Engineer: A tyrosine sits beside a proline on one strand of our target, a flavin reductase family protein from an Alphaproteobacteria bacterium. Facing it is a 78-residue minibinder.

Target sequence: MNFDPRAFRDCLSRFATGITVVTCKDAEGTPHGMTVNSFNSVSLDPPLILFSLARDARSLASFETATSYAVNVLSADQMDISQKFSSVGVEKWQDTSWSDGELGAPLLADVMATFECYPETTVDGGDHIIFIGRVEQCSQNEDAMPLLYYAGRYAELADN

Starting binder: GKPKREAYLAELKKDKQGYIIYRIYEIILKIGDEDKAKAVAKGYLKQLSKLKKFKALSDEEIEKIADDLIEFAREEKQ

A model of the two together, with the target as the first chain:
């Protein structure tokens, strides 16, 4: 494999993922959210998860200083939410249904699962920062189907 | 001093509300401007005070906690 950026991204895209929106509030109480597909589990004991954010993300500083954040795992019918929170310069919060979680981070309505976290640590990831969160509370909707991302496109689980 | 600061921080870590205050302390350690650091601390303390599971904090308590955090952050940076 050469390390042409397009070829590398194409290889990465062969790994199907779910889609999440990571959310927090800054010191002024302003909500922030970003669509990412970098969510993964880390540990059961202690309960840890991770996600990574680009160093040039506009909300990066807000996540770096947040006292808590949440991971909102999107359901299959939430493609519009995924697109909204991956966009720049779009009104995200006024038309989005959300509430404060128990740690204060925004929880998006009707998601497949939530993980409410204290920041545990961060790790240098080149042009990204890896956030490791300690999960204090989580929830799920067992009836929801996942929103998937594969080969640069949204996808769904097969009905088998 | 160091012993007093360490005792204060250890006491914070004993419960979930105190742990959030300890996280606020870690955030303000990274802020060089003390006026900005205090404003940030008060902002997060006001948000913490609104969480239903935790004891509400009066404006006087928020001010005192923020002052204590700034004092101990100053000591740690020296």
């Amino acid at each position: 494999m050469n390390f042409d950026p397009r070829a590398f991204r194409d290889c990465l895209s062969r790994f199907a993922t779910g889609i999440t929106v990571v959310t927090c509030k800054d010191a002024e109480g302003t909500p922030h959210g970003m669509t990412v597909n970098s969510f993964n589990s880390v540990s059961l004991d202690p309960p840890l998860i991770l996600f990574s954010l680009a160093r040039d993300a506009r909300s990066l500083a807000s996540f770096e200083t947040a006292t808590s954040y949440a991971v909102n795992v999107l359901s299959a019918d939430q493609m519009d939410i995924s697109q909204k929170f991956s966009s720049v310069g779009v009104e995200k919060w006024q038309d989005t249904s959300w509430s404060d979680g128990e740690l204060g981070a925004p929880l998006l309505a009707d998601v497949m699962a939530t993980f409410e976290c204290y920041p545990e640590t961060t790790v240098d990831g080149g042009d990204h920062i890896i956030f490791i969160g300690r999960v204090e509370q989580c929830s799920q909707n067992e009836d929801a189907m996942p929103l998937l991302y594969y080969a640069g496109r949204y996808a769904e689980l097969a009905d088998n | 001093g160091k012993p007093k600061r360490e005792a204060y921080l250890a006491e914070l870590k004993k419960d979930k509300q105190g742990y959030i205050i300890y996280r606020i302390y870690e955030i303000i350690l990274k802020i060089g401007d003390e006026d900005k650091a205090k404003a940030v601390a008060k902002g997060y303390l006001k948000q913490l005070s609104k969480l239903k599971k935790f004891k509400a904090l009066s404006d006087e308590e928020i001010e005192k906690i923020a002052d204590d955090l700034i004092e101990f952050a100053r000591e740690e940076k020296q």

Analyst: Every structure and binding effect here is computed, with nothing measured. Substitutions are in the binder, and each variant is compared with the parent sequence, the best design so far.

Engineer: Is Arg23Phe with Leu51Tyr a gain or a loss for binding?

Analyst: A large predicted loss. In the parent, Arg23 on helix 2 rests against the target's Pro119, and loop residue Leu51 against its Leu103 and Gly104. The variant has no reliable pose, so either aromatic ring could be responsible.

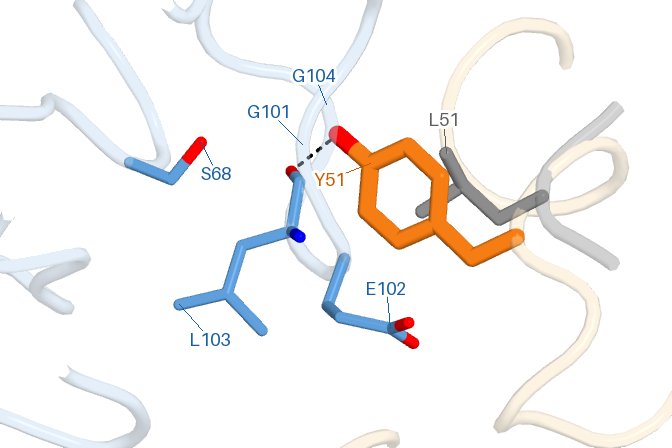
Leu51Tyr near the target's Leu103 and Gly104, with the old side chain gray, the new one orange and target residues blue. Only one of the repeated predictions is pictured each time, with dashes for its possible hydrogen bonds; the discussion ignores those that don't recur across predictions.

Engineer: Say whether Tyr19Arg with Leu51Met raises binding.

Analyst: It does in the prediction, and this becomes the parent sequence. On helix 2, position 19 trades packing against the target's Tyr118 for a salt bridge to its Glu136, a natural partner for arginine. Met51 touches only Leu103. The binder's Arg23 also gains hydrogen bonds to the target backbone at Glu64 and Ala66, plus contact with Thr67. The new polar contacts may explain the gain, though neither substitution is isolated.

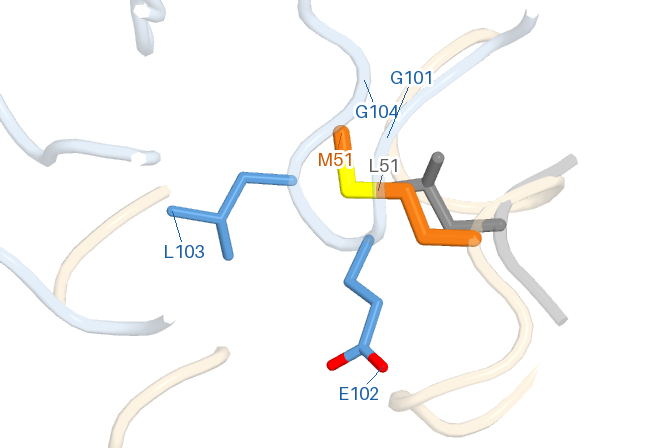
Leu51Met beside target residues Gly101 to Gly104.

Engineer: How does Arg23Gln with Tyr44Ser compare with the parent in affinity?

Analyst: It is predicted to fall far short, with no trustworthy pose. Tyr44, on helix 3, lies against the target's Asp26, Ala27 and Thr67 and hydrogen-bonds to the backbone of Ala27 and Thr65. Serine is probably too small to cover that surface, while glutamine lacks the reach and charge of Arg23.

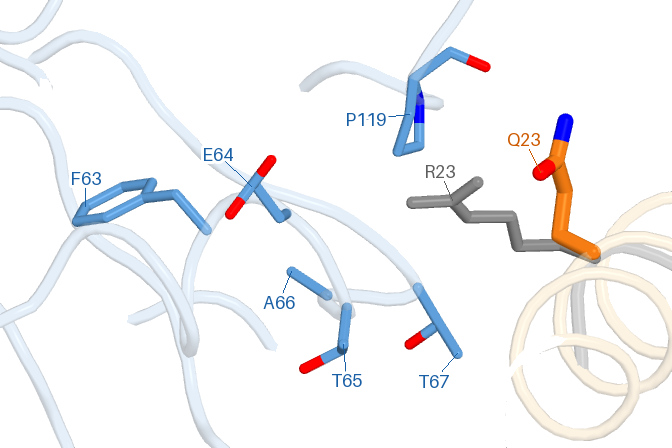
Arg23Gln laid onto the parent's pose, near the target's Glu64, Ala66 and Pro119.

Engineer: Which direction does binding move with Tyr44Val and Gln47Phe?

Analyst: Sharply downward in the model, and the placement is uncertain. Gln47, also on helix 3, hydrogen-bonds to the target backbone at Asp26 and Ala27, which a phenylalanine side chain cannot do. Valine removes the ring at 44, so both grips on that stretch plausibly weaken.

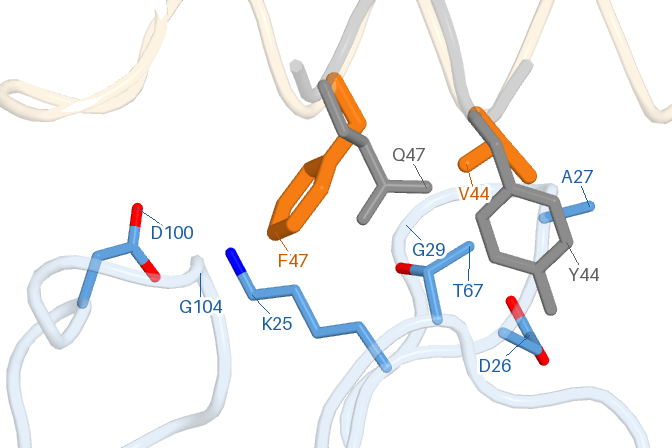
Tyr44Val and Gln47Phe laid onto the parent's pose, near the target's Asp26, Ala27 and Thr67.

Engineer: Is Pro3Met with Met51Leu a gain or a loss?

Analyst: A predicted gain, and both carry forward. Restored Leu51 contacts the target's Gly104 as well as Leu103, so its branched shape may fit better. Position 3, in helix 1, makes no lasting target contact either way, and any contribution from it would presumably be indirect.

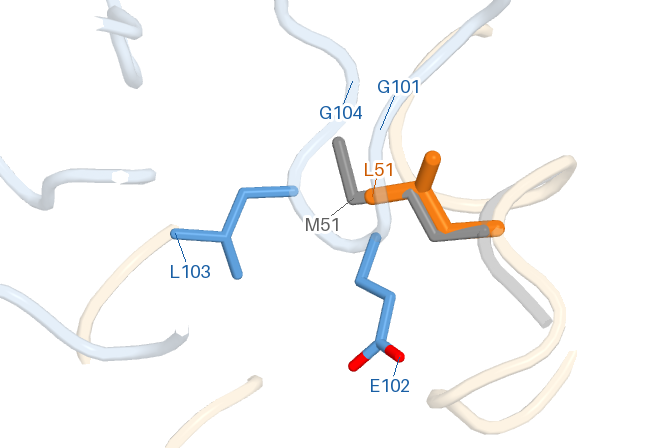
Met51Leu beside the target's Leu103 and Gly104.

Engineer: Do Arg23Tyr and Tyr44Gln raise binding?

Analyst: They don't; predicted binding drops steeply, and no dependable pose emerges. Arg23 by now lies along the target's Thr67, Tyr118 and Pro119 while bonding to two backbone sites. Tyrosine is unlikely to reproduce those bonds, and glutamine at 44 offers less packing surface than the ring.

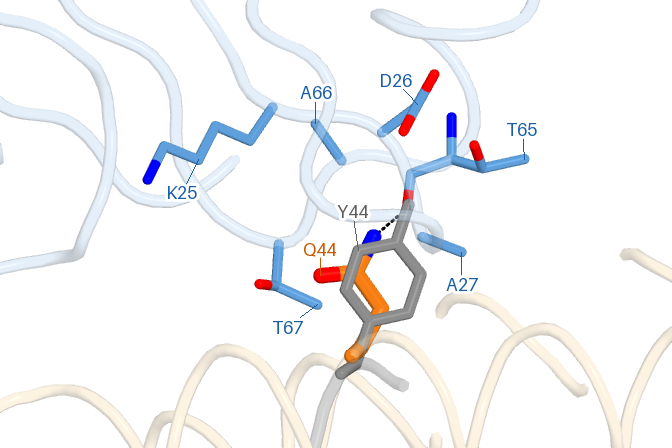
Tyr44Gln near the target's Asp26, Ala27, Thr65 and Thr67.

Engineer: How does Arg23Trp with Gln47Asn compare?

Analyst: Its expected affinity is far below the parent's, again without a convincing pose. Tryptophan has fewer hydrogen-bond donors than arginine. Asparagine keeps the amide of Gln47 but is one carbon shorter, perhaps too short to reach the target backbone.

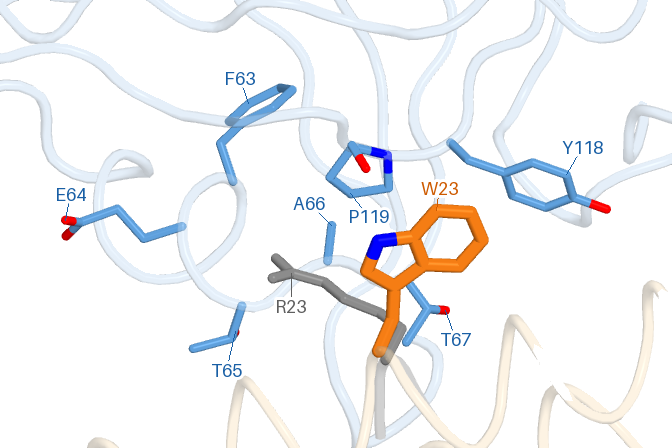
Arg23Trp near the target's Glu64, Ala66, Tyr118 and Pro119.

Engineer: Which way does binding go with Arg19Asp and Arg23Leu?

Analyst: Far downward, by prediction. Arg19's backbone hydrogen bond to the target's Tyr118 disappears, and Asp19 finds no steady partner, possibly being repelled by Glu136. Leu23 cannot make arginine's hydrogen bonds and only grazes Thr67 and Pro119. The binder's Lys53 and Phe54 also let go of the target's Glu102 and Leu103, and a few new contacts elsewhere do not compensate.

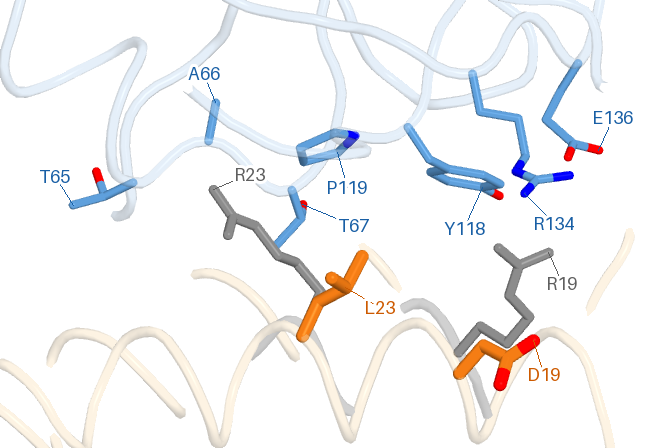
Arg23Leu and Arg19Asp near the target's Thr67, Tyr118, Pro119 and Glu136.

Engineer: Is Arg19Gln with Gly43Leu a gain or a loss?

Analyst: Seemingly neither; the prediction is a wash, so the parent stays. Gln19 keeps the backbone bond to the target's Tyr118 and adds a hydrogen bond to its Arg134. On helix 3, Leu43 packs against the target's Ala27, which glycine hardly reached, but the binder's Val40 loses that same contact. It looks like an even exchange.

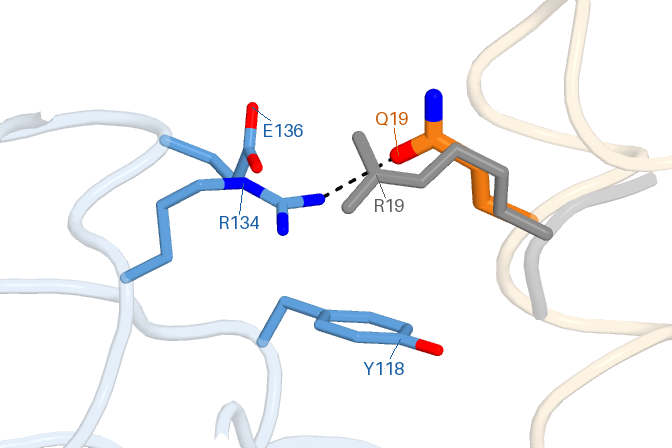
Arg19Gln near the target's Tyr118, Arg134 and Glu136.

Engineer: Say whether Ile27Val with Tyr44Phe raises binding.

Analyst: It does, as modelled, and this is the new parent sequence. The binder's Val27, on helix 2, keeps isoleucine's contact with the target's Thr65. Phe44 gives up the hydrogen bonds but still covers the target's Asp26, Ala27 and Thr67. That suggests the ring matters more than the hydroxyl, although the contacts do not explain the gain itself.

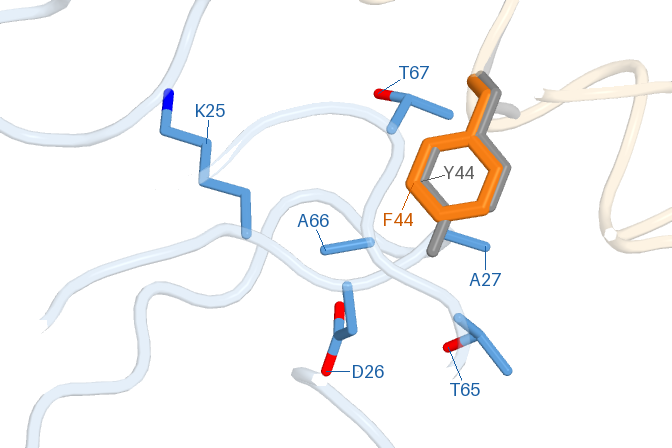
Tyr44Phe near the target's Asp26, Ala27, Thr65 and Thr67.

Engineer: How does Ile20Val with Leu51Phe compare in affinity?

Analyst: It falls far short in the prediction. On helix 2, Val20 packs against the target's Tyr118, which isoleucine only brushed. Phe51 still meets Leu103 and Gly104, but the binder's Phe54 loses Leu103. The larger ring may crowd its neighbor out, though the valine's share is unknown.

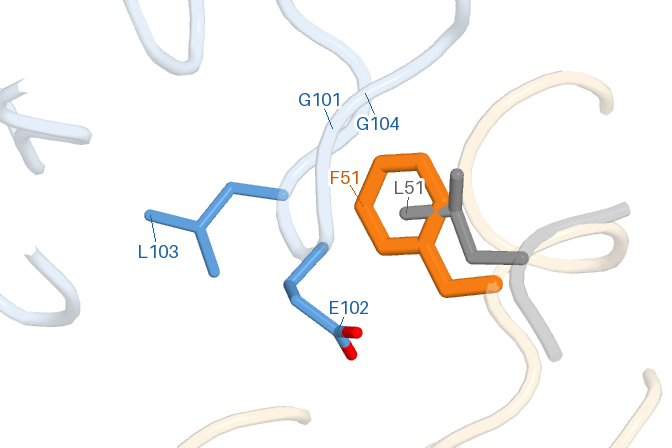
Leu51Phe beside the target's Leu103 and Gly104.

Engineer: Which direction does binding move with Arg23Gln and Gln47Arg?

Analyst: Steeply downward in the calculation, with no credible pose. Both original side chains hydrogen-bond to the target backbone, which demands precise geometry. Shortening one and lengthening the other probably spoils it, even though both remain donors.

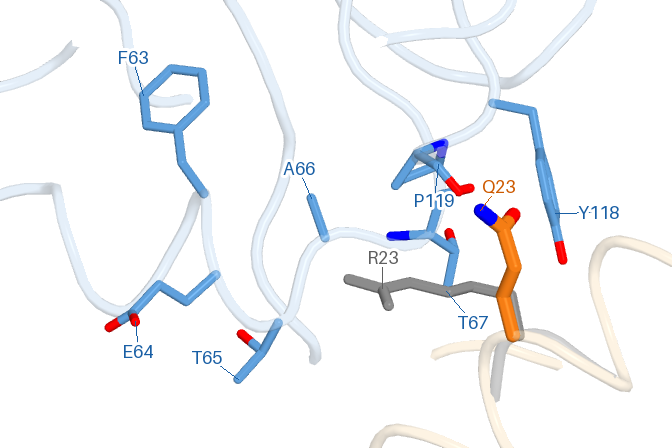
Arg23Gln laid onto the parent's pose, near the target's Glu64, Ala66 and Tyr118.

Engineer: Is Lys16Ser with Val27Ala a gain or a loss?

Analyst: A predicted loss. Lys16, on helix 2, only skims the target's Glu136, and serine has no steady contact. The binder's Ala27 still touches the target's Thr65, while its Ile24 and Phe44 gain contacts with Thr67 and Thr65, respectively. The contacts give no clear cause; less bulk or the missing positive charge may matter.

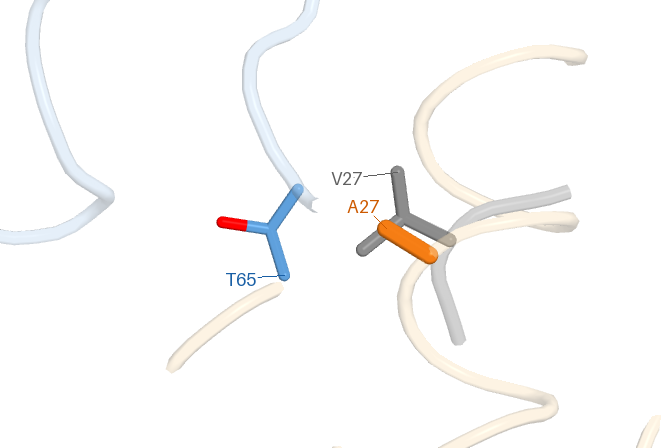
Val27Ala beside the target's Thr65.

Engineer: Do Phe44Met and Lys53His raise binding?

Analyst: They don't; computed binding is much lower, and the binder shifts. Met44 meets the target's Thr65 in place of the ring's three partners. In the binder's loop, mostly neutral His53 loses lysine's salt bridge to the target's Glu102. Arg19 also loses its bridge to Glu136, and Arg23 its bond to Ala66, so the two replaced residues may have helped hold the whole pose.

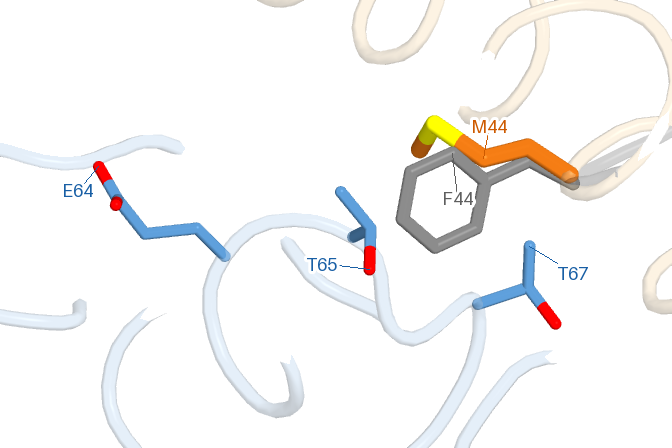
Phe44Met with the old binder laid onto the new pose, near the target's Glu64, Thr65 and Thr67.

Engineer: How does Met3Leu with Glu26Gln compare?

Analyst: It matches the parent closely in predicted affinity and is not kept. Position 3 still has no steady contact, and the binder's Glu26, on helix 2, has only a faint one with the target's Tyr118 to lose. Both seem peripheral.

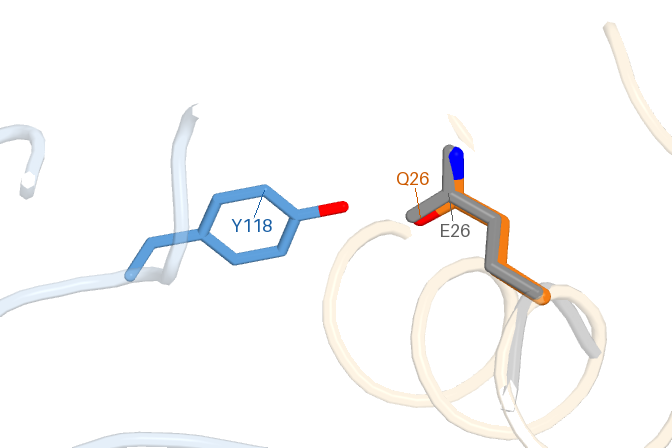
Glu26Gln near the target's Tyr118.

Engineer: Which way does binding go with Lys16Asn and Val40Trp?

Analyst: Downward, in the model. Asn16 packs against the target's Tyr118 and hydrogen-bonds to Glu136. Trp40 extends valine's contact with the target's Ala27 to Thr65, and the binder's Ile20 and Ile24 pack on Thr67. These added contacts leave the loss unexplained.

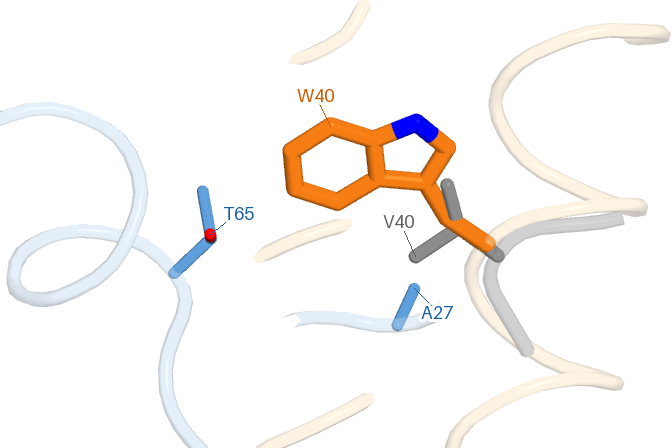
Val40Trp beside the target's Ala27 and Thr65.

Engineer: Is Arg23Tyr with Leu51Met a gain or a loss?

Analyst: A loss, by prediction. Tyr23 preserves the packing on the target's Thr67, Tyr118 and Pro119 but lacks the bonds to Glu64 and Ala66, suggesting that packing alone cannot replace arginine. Met51 keeps leucine's partners, yet the binder's Phe54 loses the target's Leu103, which may contribute too.

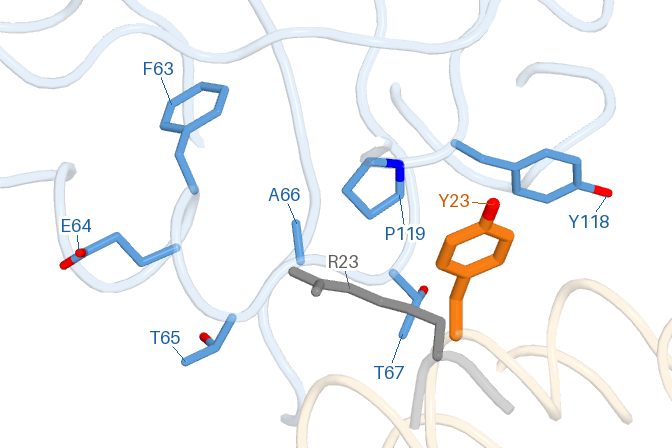
Arg23Tyr near the target's Glu64, Ala66, Thr67, Tyr118 and Pro119.

Engineer: Say whether Val27Leu with Gln47Arg raises binding.

Analyst: It doesn't; predicted binding falls sharply. Leu27 still contacts the target's Thr65. Arg47 loses glutamine's backbone bonds and merely brushes the target's Asp26, Ala27 and Gly29, while the binder's Val40 comes away from Ala27. Arginine may be too long here, though it is not tested alone.

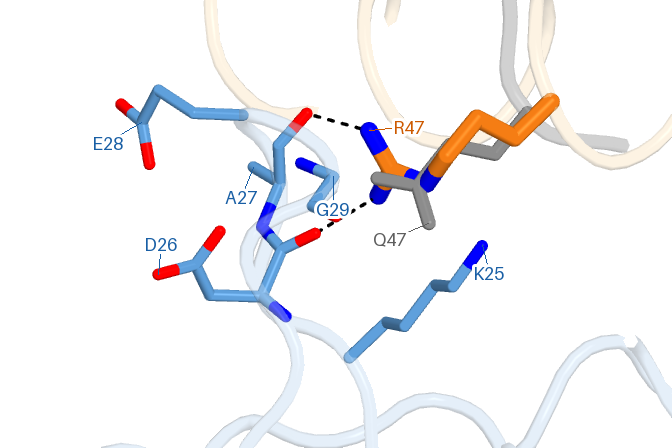
Gln47Arg near the target's Asp26, Ala27 and Gly29.

Engineer: Which design comes out best overall?

Analyst: The one carrying Pro3Met, Tyr19Arg, Ile27Val and Tyr44Phe. It is predicted to bind far better than the start, with a confidently modelled interface.

Final binder: GKMKREAYLAELKKDKQGRIIYRIYEVILKIGDEDKAKAVAKGFLKQLSKLKKFKALSDEEIEKIADDLIEFAREEKQ

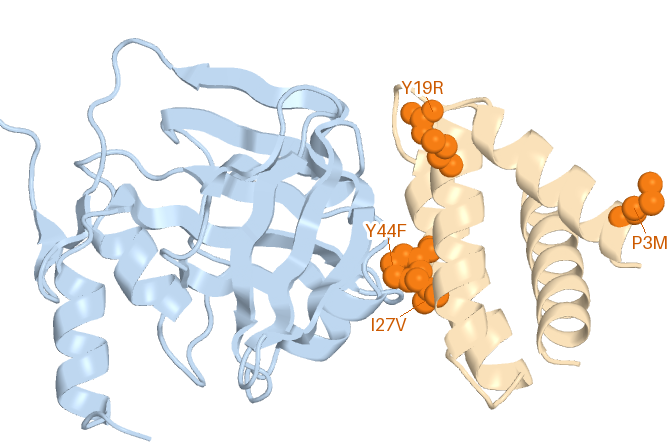
The final complex, with the target pale blue, the binder pale orange and side chains that differ from the start as orange spheres.

Engineer: What does this target want from a binder?

Analyst: The predictions favor side chains that reach its exposed backbone: Arg23 for the target's Glu64 and Ala66, and Gln47 for its Asp26 and Ala27. They favor an aromatic ring at 44, with phenylalanine sufficient. Modest hydrophobic residues complete the packing: the binder's Val27 on the target's Thr65, Val40 on Ala27, and Leu51 with Phe54 on Leu103. The binder's Arg19 and Lys53 pair with the target's Glu136 and Glu102, although glutamine seems tolerable at 19.

The predictions disfavor replacing Arg23 or Gln47, removing the ring at 44, placing a ring at 51 or putting an acid at 19. Variants that replace Lys16 or Lys53 also fare worse. All substitutions come in pairs, so each single-position preference remains an inference.